# Mutating a nanobody against a DUF4180 protein

The target is a DUF4180 domain-containing protein from Pelagibacterium.

Target sequence: MRHVSIGGQVIVVVDDNGLQLNDEQGALDLLGEIYGSEAEWVAIPVSRLAPDFFELRNRKAGGFFQKLTNYRMKALIVGDISEHLANSKALQDFVRECNRGGSFRFLNCLSELAGSATSP

Starting nanobody, numbered sequentially along the chain: QVQLQESGGGLVQPGGSLRLSCAASGTTEVLGLMGWYRQAPGKERELVASILSDGLADYAESVEGRFTISRDNVKNTLYLQMNSLKPEDTAMYYCRDYKRGSWGQGTQVTVSS

In silico complex, binder last:
């Protein structure tokens, strides 16, 4: 894993390859993986998420994010999810609310954080 | 390699208390996120509680208010204080080191009149 600094925030970036992170247990595995980091934000590549993570009715994403919240970890979901968004209005609404809310953001790439608007 | 060894299980009456310990060996580093799981016969292993190295803890709803997870970072030992035990708490209890994905061998807790 590596660290980047963007907009005064230190972000721990997890590897593209590793265990799939798909629910409450996945959030705990992620928190274990990044132990030793002082970053408040973790950048999670979409490649680390199970294919059904974005099917909101299975509650996997909800459990994942709630566990991160319980441990004061904020997250950036990094990668192209346009195919999932095209197939789910609920997901579109969820992503919009996350991006507005300040604890979880969906980005195509980390460079989207360049500039003054990256702080929660 | 980190090895985890649970202890403190036993037979107890409903309403009783037990304190489980999980000793980690094979490292001098403070372990990161750790947790207690349990598995009753015929059921899947389930999370009971988890705790960060700084003491921030989270609990399953079924045990909140009755169980307390804690840790001693000098001894690399994880604890689970179990109060107000119920028959449904009967299970094999395991500890986990999340960074390495390690499990202990388990300690049996049986709550029976």
């Amino acid at each position: 894993m590596r660290h980047v600094s963007i907009g005064g925030q230190v972000i721990v970036v997890v590897d593209d390859n590793g265990l799939q992170l798909n629910d409450e247990q996945g959030a705990l595995d992620l928190l274990g993986e990044i132990y030793g980091s002082e970053a408040e934000w973790v950048a999670i590549p979409v490649s680390r998420l199970a294919p059904d993570f974005f099917e909101l009715r299975n509650r996997k994403a909800g459990g994942f994010f709630q566990k991160l919240t319980n441990y004061r970890m904020k997250a950036l979901i990094v990668g192209d999810i346009s195919e999932h968004l095209a197939n789910s209005k609920a997901l579109q609404d969820f992503v919009r609310e996350c991006n507005r809310g300040g604890s979880f953001r969906f980005l195509n790439c980390l460079s989207e954080l360049a500039g003054s608007a990256t702080s929660p | 390699q980190v090895q985890l060894q649970e202890s403190g299980g036993g037979l107890v009456q409903p309403g009783g208390s037990l304190r489980l310990s999980c000793a980690a060996s094979g490292t001098t580093e403070v372990l990161g996120l750790m947790g207690w799981y349990r598995q009753a016969p015929g059921k899947e292993r389930e999370l009971v509680a988890s705790i960060l190295s700084d003491g921030l803890a989270d609990y399953a709803e079924s045990v909140e208010g009755r169980f307390t997870i804690s840790r001693d970072n000098v001894k690399n030992t994880l604890y689970l204080q179990m109060n107000s035990l119920k028959p449904e708490d009967t299970a094999m209890y395991y500890c986990r080191d999340y960074k390495r994905g390690s499990w202990g061998q388990g300690t049996q807790v049986t709550v029976s009149s």

All structures and outcomes here are computed predictions, untested by experiment.

## 1. K99V

The binder's Lys99, in CDR3, rests against target Gly32 and Tyr35 and hydrogen-bonds to that tyrosine's backbone. Does K99V strengthen binding?

No, predicted binding stays about the same, and the starting design remains the parent. Valine keeps only the contact with Tyr35, without the hydrogen bond. Binder Ser53 gains a bond to that tyrosine, which may compensate.

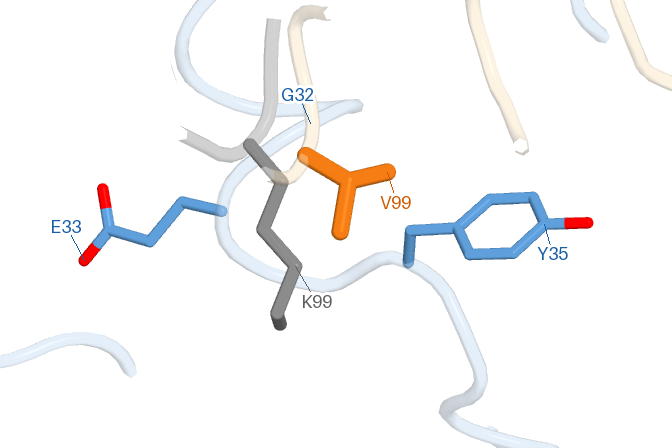
K99V, with the old side chain gray, the new one orange, and target Gly32, Glu33 and Tyr35 blue. Here and below, any dashes link polar atoms that lie close in one sampled model; the text goes by what most predictions agree on, which may be fewer bonds.

## 2. V30E/D54G

Consider V30E/D54G. Binder Val30, in CDR1, makes a backbone hydrogen bond with target Tyr35, while Asp54, in CDR2, has no steady partner. Does the pair raise, lower or preserve binding?

It lowers predicted binding. Glu30 also bonds to Tyr35, but binder Lys99 loses its bond there and its contact with target Gly32. That loosening of CDR3 may be the cost, though either mutation could be responsible.

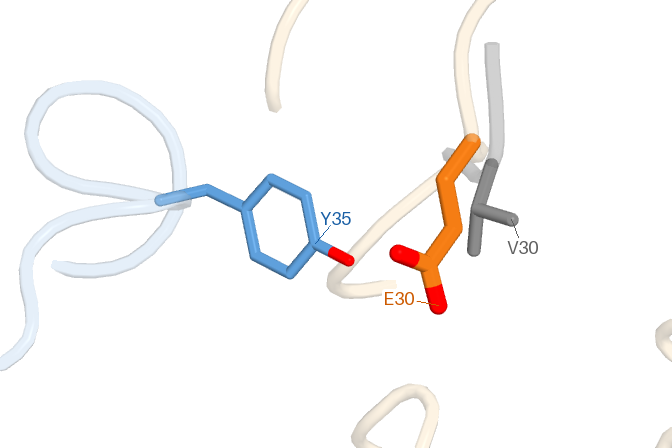
V30E beside target Tyr35.

## 3. L33I/L52D/G101L

Binder Leu33, in CDR1, nestles among target Leu28, Leu31 and Tyr71. Leu52, in CDR2, also meets Tyr71, and Gly101, in CDR3, makes no lasting contact. Does L33I/L52D/G101L impair binding?

No, it improves predicted binding, and this candidate becomes the parent. Ile33 and Asp52 keep their predecessors' partners, Leu101 reaches target Leu19, and binder Ser50 now meets target Leu28. Better nonpolar packing may outweigh a lost backbone bond between binder Asp58 and Tyr71, but this comparison cannot credit any one mutation.

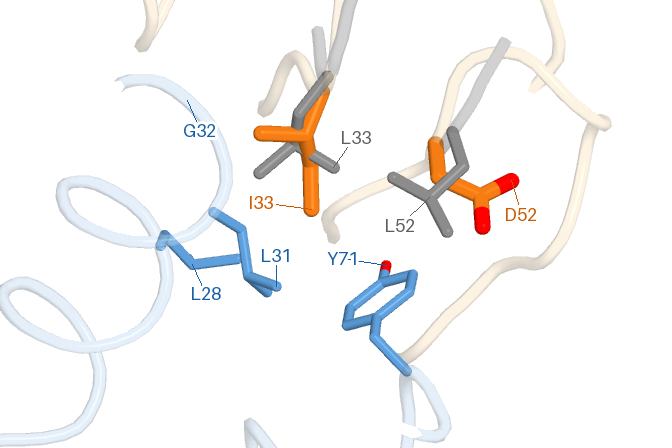
L33I and L52D with target Leu28, Leu31, Gly32 and Tyr71.

## 4. D52L/Y98F

Binder Asp52 touches target Tyr71, and Tyr98, in CDR3, lies against target Leu28 and Asp29. Does D52L/Y98F leave binding better or worse than the parent's?

Far worse, by prediction, with no reliable bound arrangement to inspect. Leucine was tolerated at 52 in the starting design, which casts suspicion on removing a hydroxyl near the charged Asp29, but the two effects are not separated.

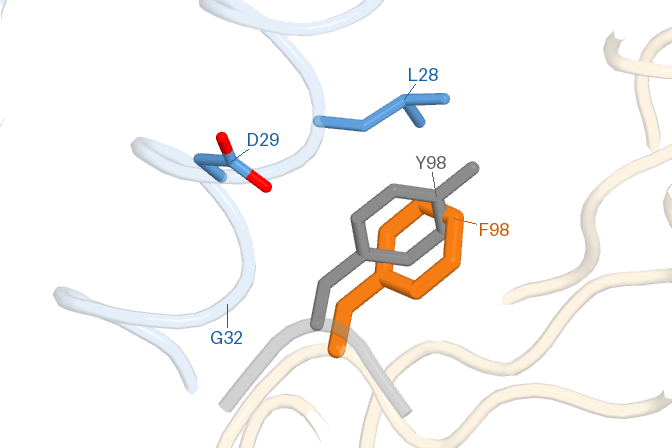
Y98F with target Leu28, Asp29 and Gly32.

## 5. V30S/K99V

In this parent, Val30 only grazes target Tyr35, while Lys99 contacts target Gly32 and Tyr35 and bonds to the latter's backbone. Is V30S/K99V likely to hurt the interaction?

No, it is predicted to help, and both mutations are carried forward. Ser30 still just brushes Tyr35, and Val99 touches both of lysine's partners without the hydrogen bond. Binder Tyr37 also loses its bond to target Gln25, so the contacts do not explain the gain. Since K99V alone was neutral earlier, Ser30 or the changed background may matter.

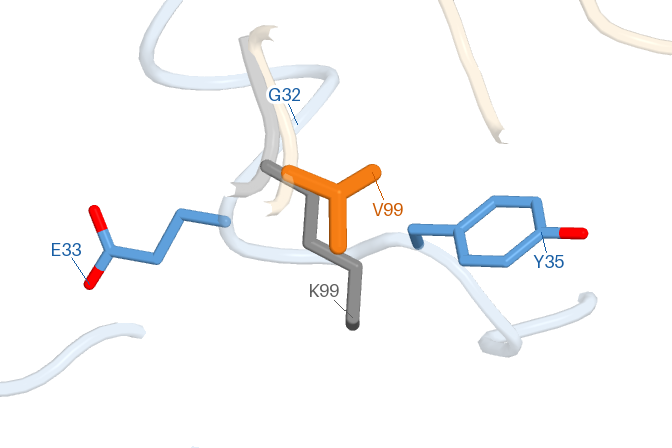
K99V with target Gly32, Glu33 and Tyr35.

## 6. L56S/D58Y

In CDR2, Leu56 leans on target Tyr71 and shares a backbone hydrogen bond with it. Binder Asp58 forms a salt bridge with target Lys67, bonds to Asn70 and touches Tyr71. How does L56S/D58Y bind compared with the parent?

It is predicted to bind far more weakly and cannot be placed with confidence. Serine offers less nonpolar surface, and tyrosine has no charge to pair with Lys67; either loss could be responsible.

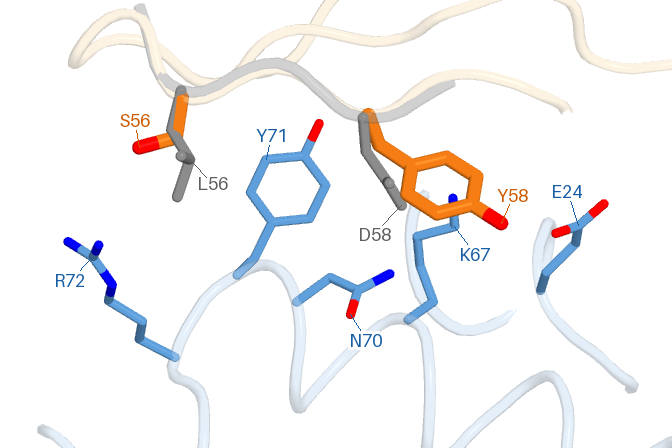
L56S/D58Y laid onto the parent's pose, near target Lys67, Asn70, Tyr71 and Arg72.

## 7. I33L

Binder Ile33 sits against target Leu28, Leu31 and Tyr71. Does restoring the original residue with I33L strengthen binding?

No, predicted binding gets weaker. Leucine touches the same residues, but binder Tyr98 loses target Asp29, and binder Val99 loses target Gly32. These isomers differ in where they branch, so isoleucine's shape probably helps seat CDR3 against the target helix.

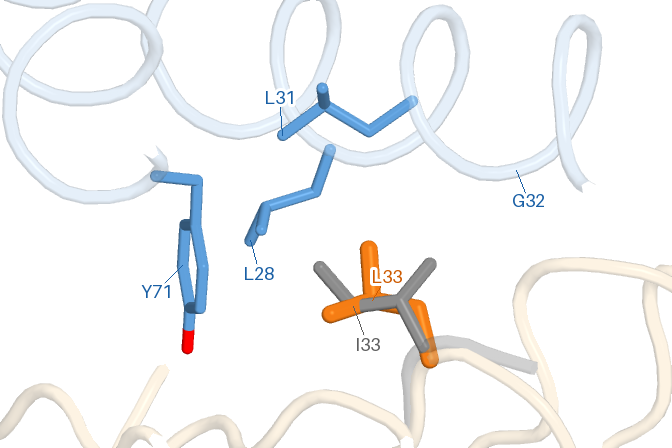
I33L among target Leu28, Leu31, Gly32 and Tyr71.

## 8. I33P/R96E

Consider I33P/R96E. Binder Ile33 covers the target's nonpolar patch of Leu28, Leu31 and Tyr71, and Arg96, in CDR3, forms a salt bridge with target Asp29. Is binding raised, lowered or preserved?

It is sharply lowered in the prediction, and no trustworthy complex emerges. Glutamate would likely repel Asp29, while proline could distort the backbone at the patch.

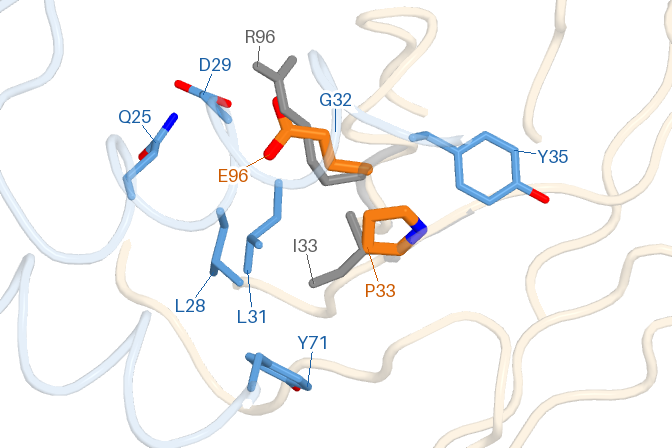
I33P/R96E overlaid on the parent's pose, with target Leu28, Asp29, Leu31 and Tyr71.

## 9. L101S

Binder Leu101 touches Leu19, in a target loop. Does L101S impair binding?

No, predicted binding is left about intact, and the parent keeps leucine. Serine makes no steady contact, so reaching Leu19 seems to contribute little. A contact that appears in an improved design need not be the cause of the improvement.

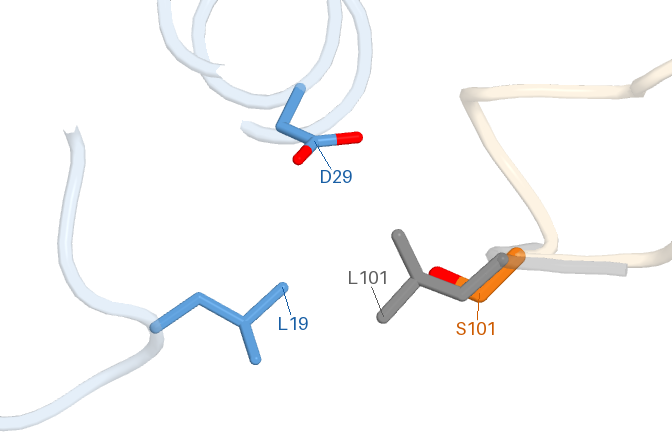
L101S with target Leu19 and Asp29.

## 10. G32L/S50R/I51L

The binder's own Gly32 skims target Tyr35. In CDR2, Ser50 fits against target Leu28 and Tyr71, making side-chain and backbone hydrogen bonds with the tyrosine, and Ile51 adds a backbone bond there. Does G32L/S50R/I51L leave binding better or worse?

Much worse, according to the prediction, which settles on no dependable position. Arginine may be too large for serine's space, although the other mutations could also reshape the loops.

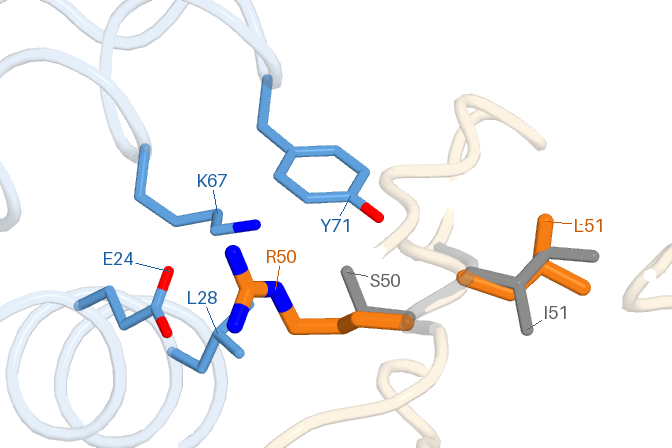
S50R and I51L laid onto the parent's pose, with target Glu24, Leu28, Lys67 and Tyr71.

## 11. L31H/I33V/S50L

The binder's Leu31 lightly brushes target Tyr35, its Ile33 covers the nonpolar patch, and its Ser50 bonds to target Tyr71 beside Leu28. Is L31H/I33V/S50L likely to hurt the interaction?

Yes, it is predicted to hurt badly, leaving the bound geometry uncertain. Leucine at 50 adds bulk and removes a bonding hydroxyl, while valine may underfill the patch. The blame cannot be apportioned among the three mutations.

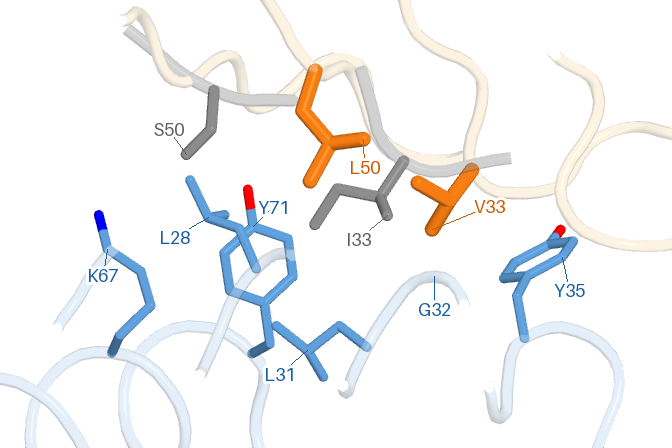
I33V and S50L with target Leu28, Leu31, Tyr35 and Tyr71.

## 12. I33L/D52L

Binder Ile33 and Asp52 both contact target Tyr71, and Ile33 also meets target Leu28 and Leu31. How does I33L/D52L, which restores both original leucines, bind compared with the parent?

More weakly, as modelled. Leu52 touches Tyr71, but Leu33 no longer does, and binder Tyr98 again loses target Asp29. Hydrogen bonds are both gained and lost elsewhere. Because I33L alone was already unfavorable, this says little about position 52.

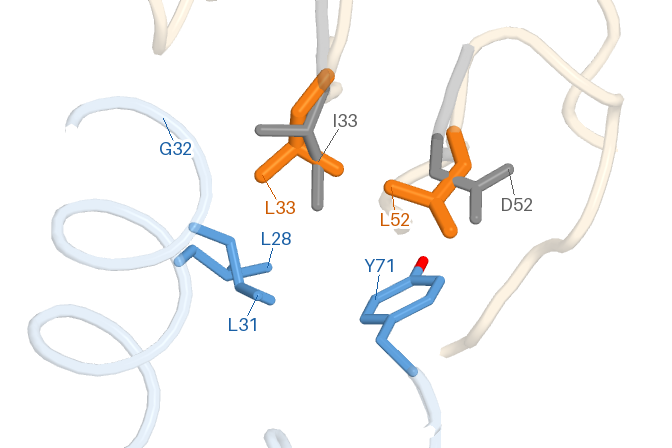
I33L/D52L with target Leu28, Leu31, Gly32 and Tyr71.

## 13. S50V/Y98L

Binder Ser50 touches target Leu28 and bonds to Tyr71, while binder Tyr98 spans target Leu28 and Asp29. Does S50V/Y98L strengthen binding?

No, predicted binding gets far weaker, with no convincing fit to the target. Both new side chains are purely hydrocarbon, which may suit Leu28 but offers nothing to the polar groups nearby.

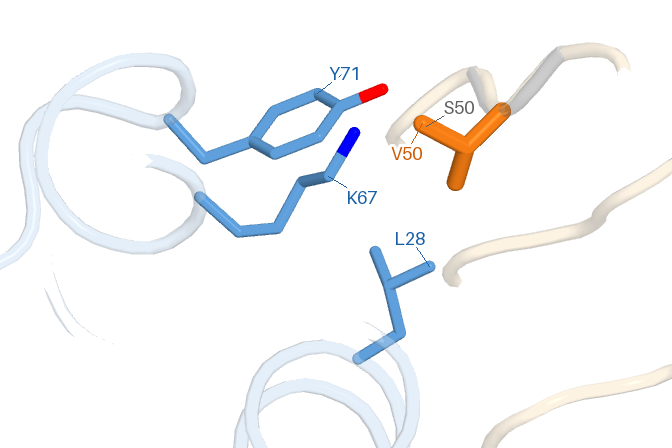
S50V overlaid on the parent's pose, with target Leu28, Lys67 and Tyr71.

## 14. Y98Q

Consider Y98Q, which replaces the binder's ring over target Leu28 and Asp29 with a flexible amide side chain. Does it raise, lower or preserve binding?

It greatly lowers predicted binding, and the new contacts cannot be read reliably. This single mutation shows that position 98 matters. Polarity alone seems insufficient, perhaps because glutamine lacks a broad, rigid face to lay against Leu28.

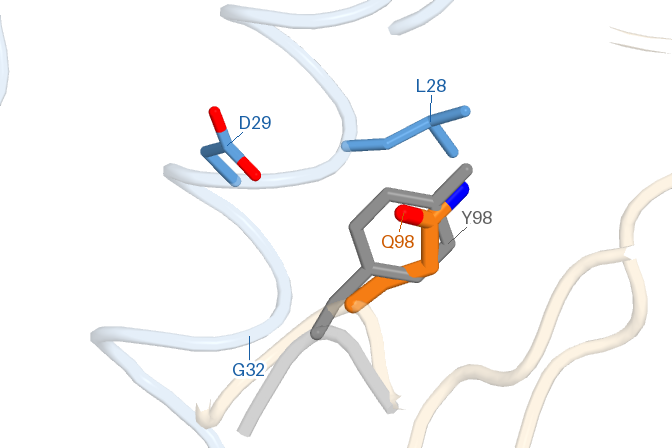
Y98Q laid onto the parent's pose, with target Leu28, Asp29 and Gly32.

## 15. Y98H

Binder Tyr98, still against target Leu28 and Asp29, now gives way to a smaller, nitrogen-containing ring. Does Y98H impair binding?

No, it improves predicted binding and joins the parent. His98 keeps both contacts and adds a hydrogen bond to Asp29, which binder Leu101 now touches too. Histidine apparently serves both neighbors, offering a flat face to the leucine and a well-placed donor to the carboxylate.

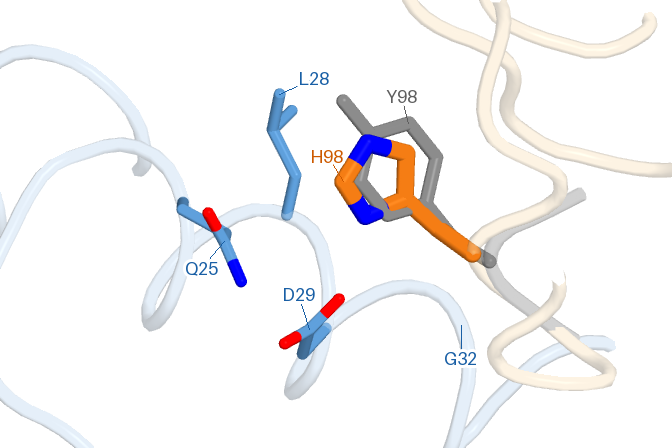
Y98H with target Gln25, Leu28, Asp29 and Gly32.

## 16. S50E/D52E

Binder Ser50 lies against target Leu28 and bonds to Tyr71, which binder Asp52 also touches. Does S50E/D52E leave binding better or worse than the parent's?

Far worse, in a prediction that yields no credible binding mode. Both side chains grow longer, and burying a charge at 50 beside Leu28 is a plausible penalty, though it is not tested alone.

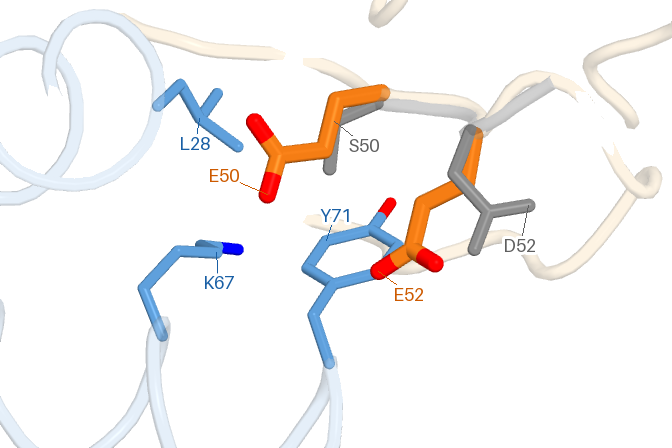
S50E/D52E overlaid on the parent's pose, with target Leu28, Lys67 and Tyr71.

## 17. I33F/R96A/L101F

The binder's Ile33 occupies the nonpolar patch, its Arg96 pairs with target Asp29, and its Leu101 touches target Leu19 and Asp29. Is I33F/R96A/L101F likely to hurt the interaction?

Yes, the predicted harm is large, and the binder's placement becomes doubtful. Alanine cannot form the salt bridge, and phenylalanine may crowd the patch. Position 101 tolerated a smaller residue, but that does not clear a larger one.

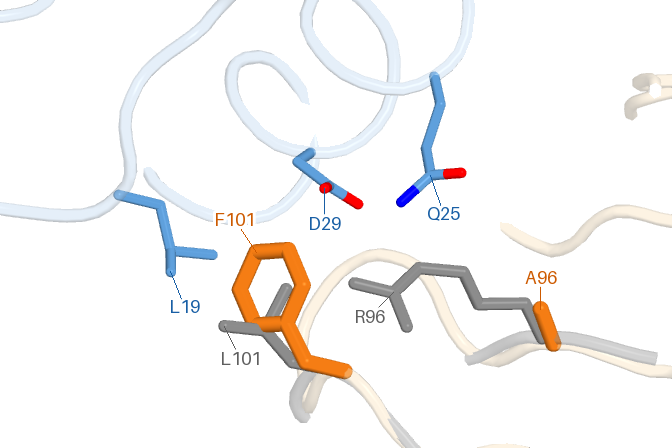
R96A and L101F laid onto the parent's pose, with target Leu19, Gln25 and Asp29.

## 18. I33E/D58E/R96L

Binder Ile33 contacts target Leu28, Leu31 and Tyr71, while binder Asp58 and Arg96 pair with target Lys67 and Asp29, respectively. How does I33E/D58E/R96L bind compared with the parent?

It is expected to bind far more weakly, with no well-defined complex. Possible causes are a charge on the nonpolar patch, a longer reach at 58 and the loss of Asp29's positive partner.

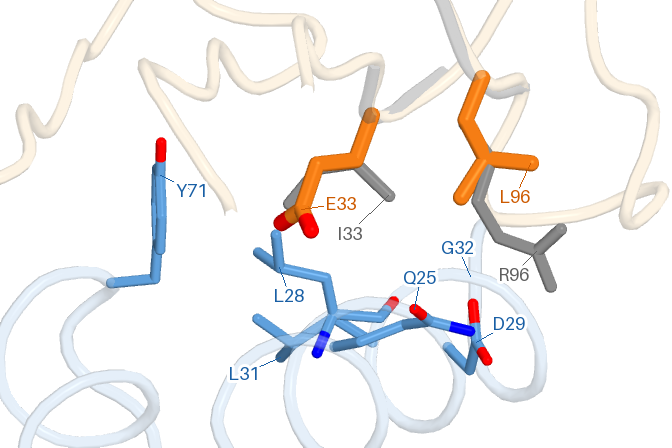
I33E and R96L overlaid on the parent's pose, with target Leu28, Asp29, Leu31 and Tyr71.

## What this target wants

The best design carries V30S/L33I/L52D/Y98H/K99V/G101L and is predicted to bind far better than the starting nanobody.

Its sequence: QVQLQESGGGLVQPGGSLRLSCAASGTTESLGIMGWYRQAPGKERELVASIDSDGLADYAESVEGRFTISRDNVKNTLYLQMNSLKPEDTAMYYCRDHVRLSWGQGTQVTVSS

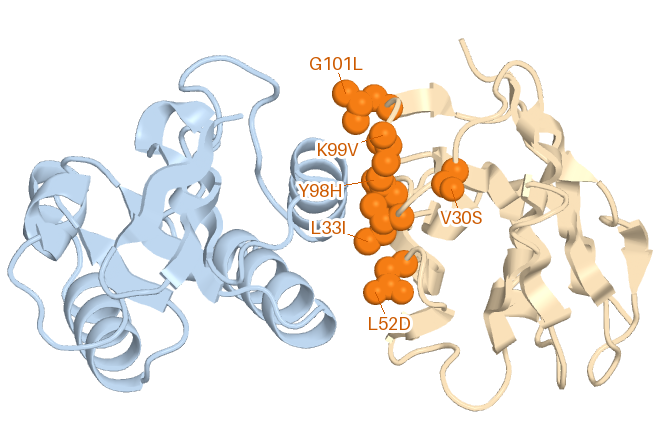
The whole final complex, with the target pale blue, the binder pale orange and the side chains that differ from the start as orange spheres.

The predictions favor a binder that covers the target's helical patch of Leu28, Leu31 and Tyr71 and matches the charges around it. The clearest preferences, each isolated by a single mutation, are isoleucine over leucine at binder position 33 and a ring with a hydrogen-bond donor at 98, where histidine beats tyrosine and glutamine falls far behind.

The favored designs also keep the binder's small, polar Ser50 bonded to target Tyr71, its acidic Asp58 opposite target Lys67, and its basic Arg96 opposite target Asp29. Binder Ile51 and Leu56 add backbone bonds with Tyr71. These positions changed only alongside others, so their individual importance is inferred. The framework's Tyr37, Leu47 and Trp103 also meet the target but were never varied.

There is more freedom at binder position 99, which accepts lysine or valine, and at 101, which accepts leucine or serine. The predictions argue against combinations that put bulk or charge at 50, alter the nonpolar fit at 33, remove the polar ring at 98 or give up either salt bridge.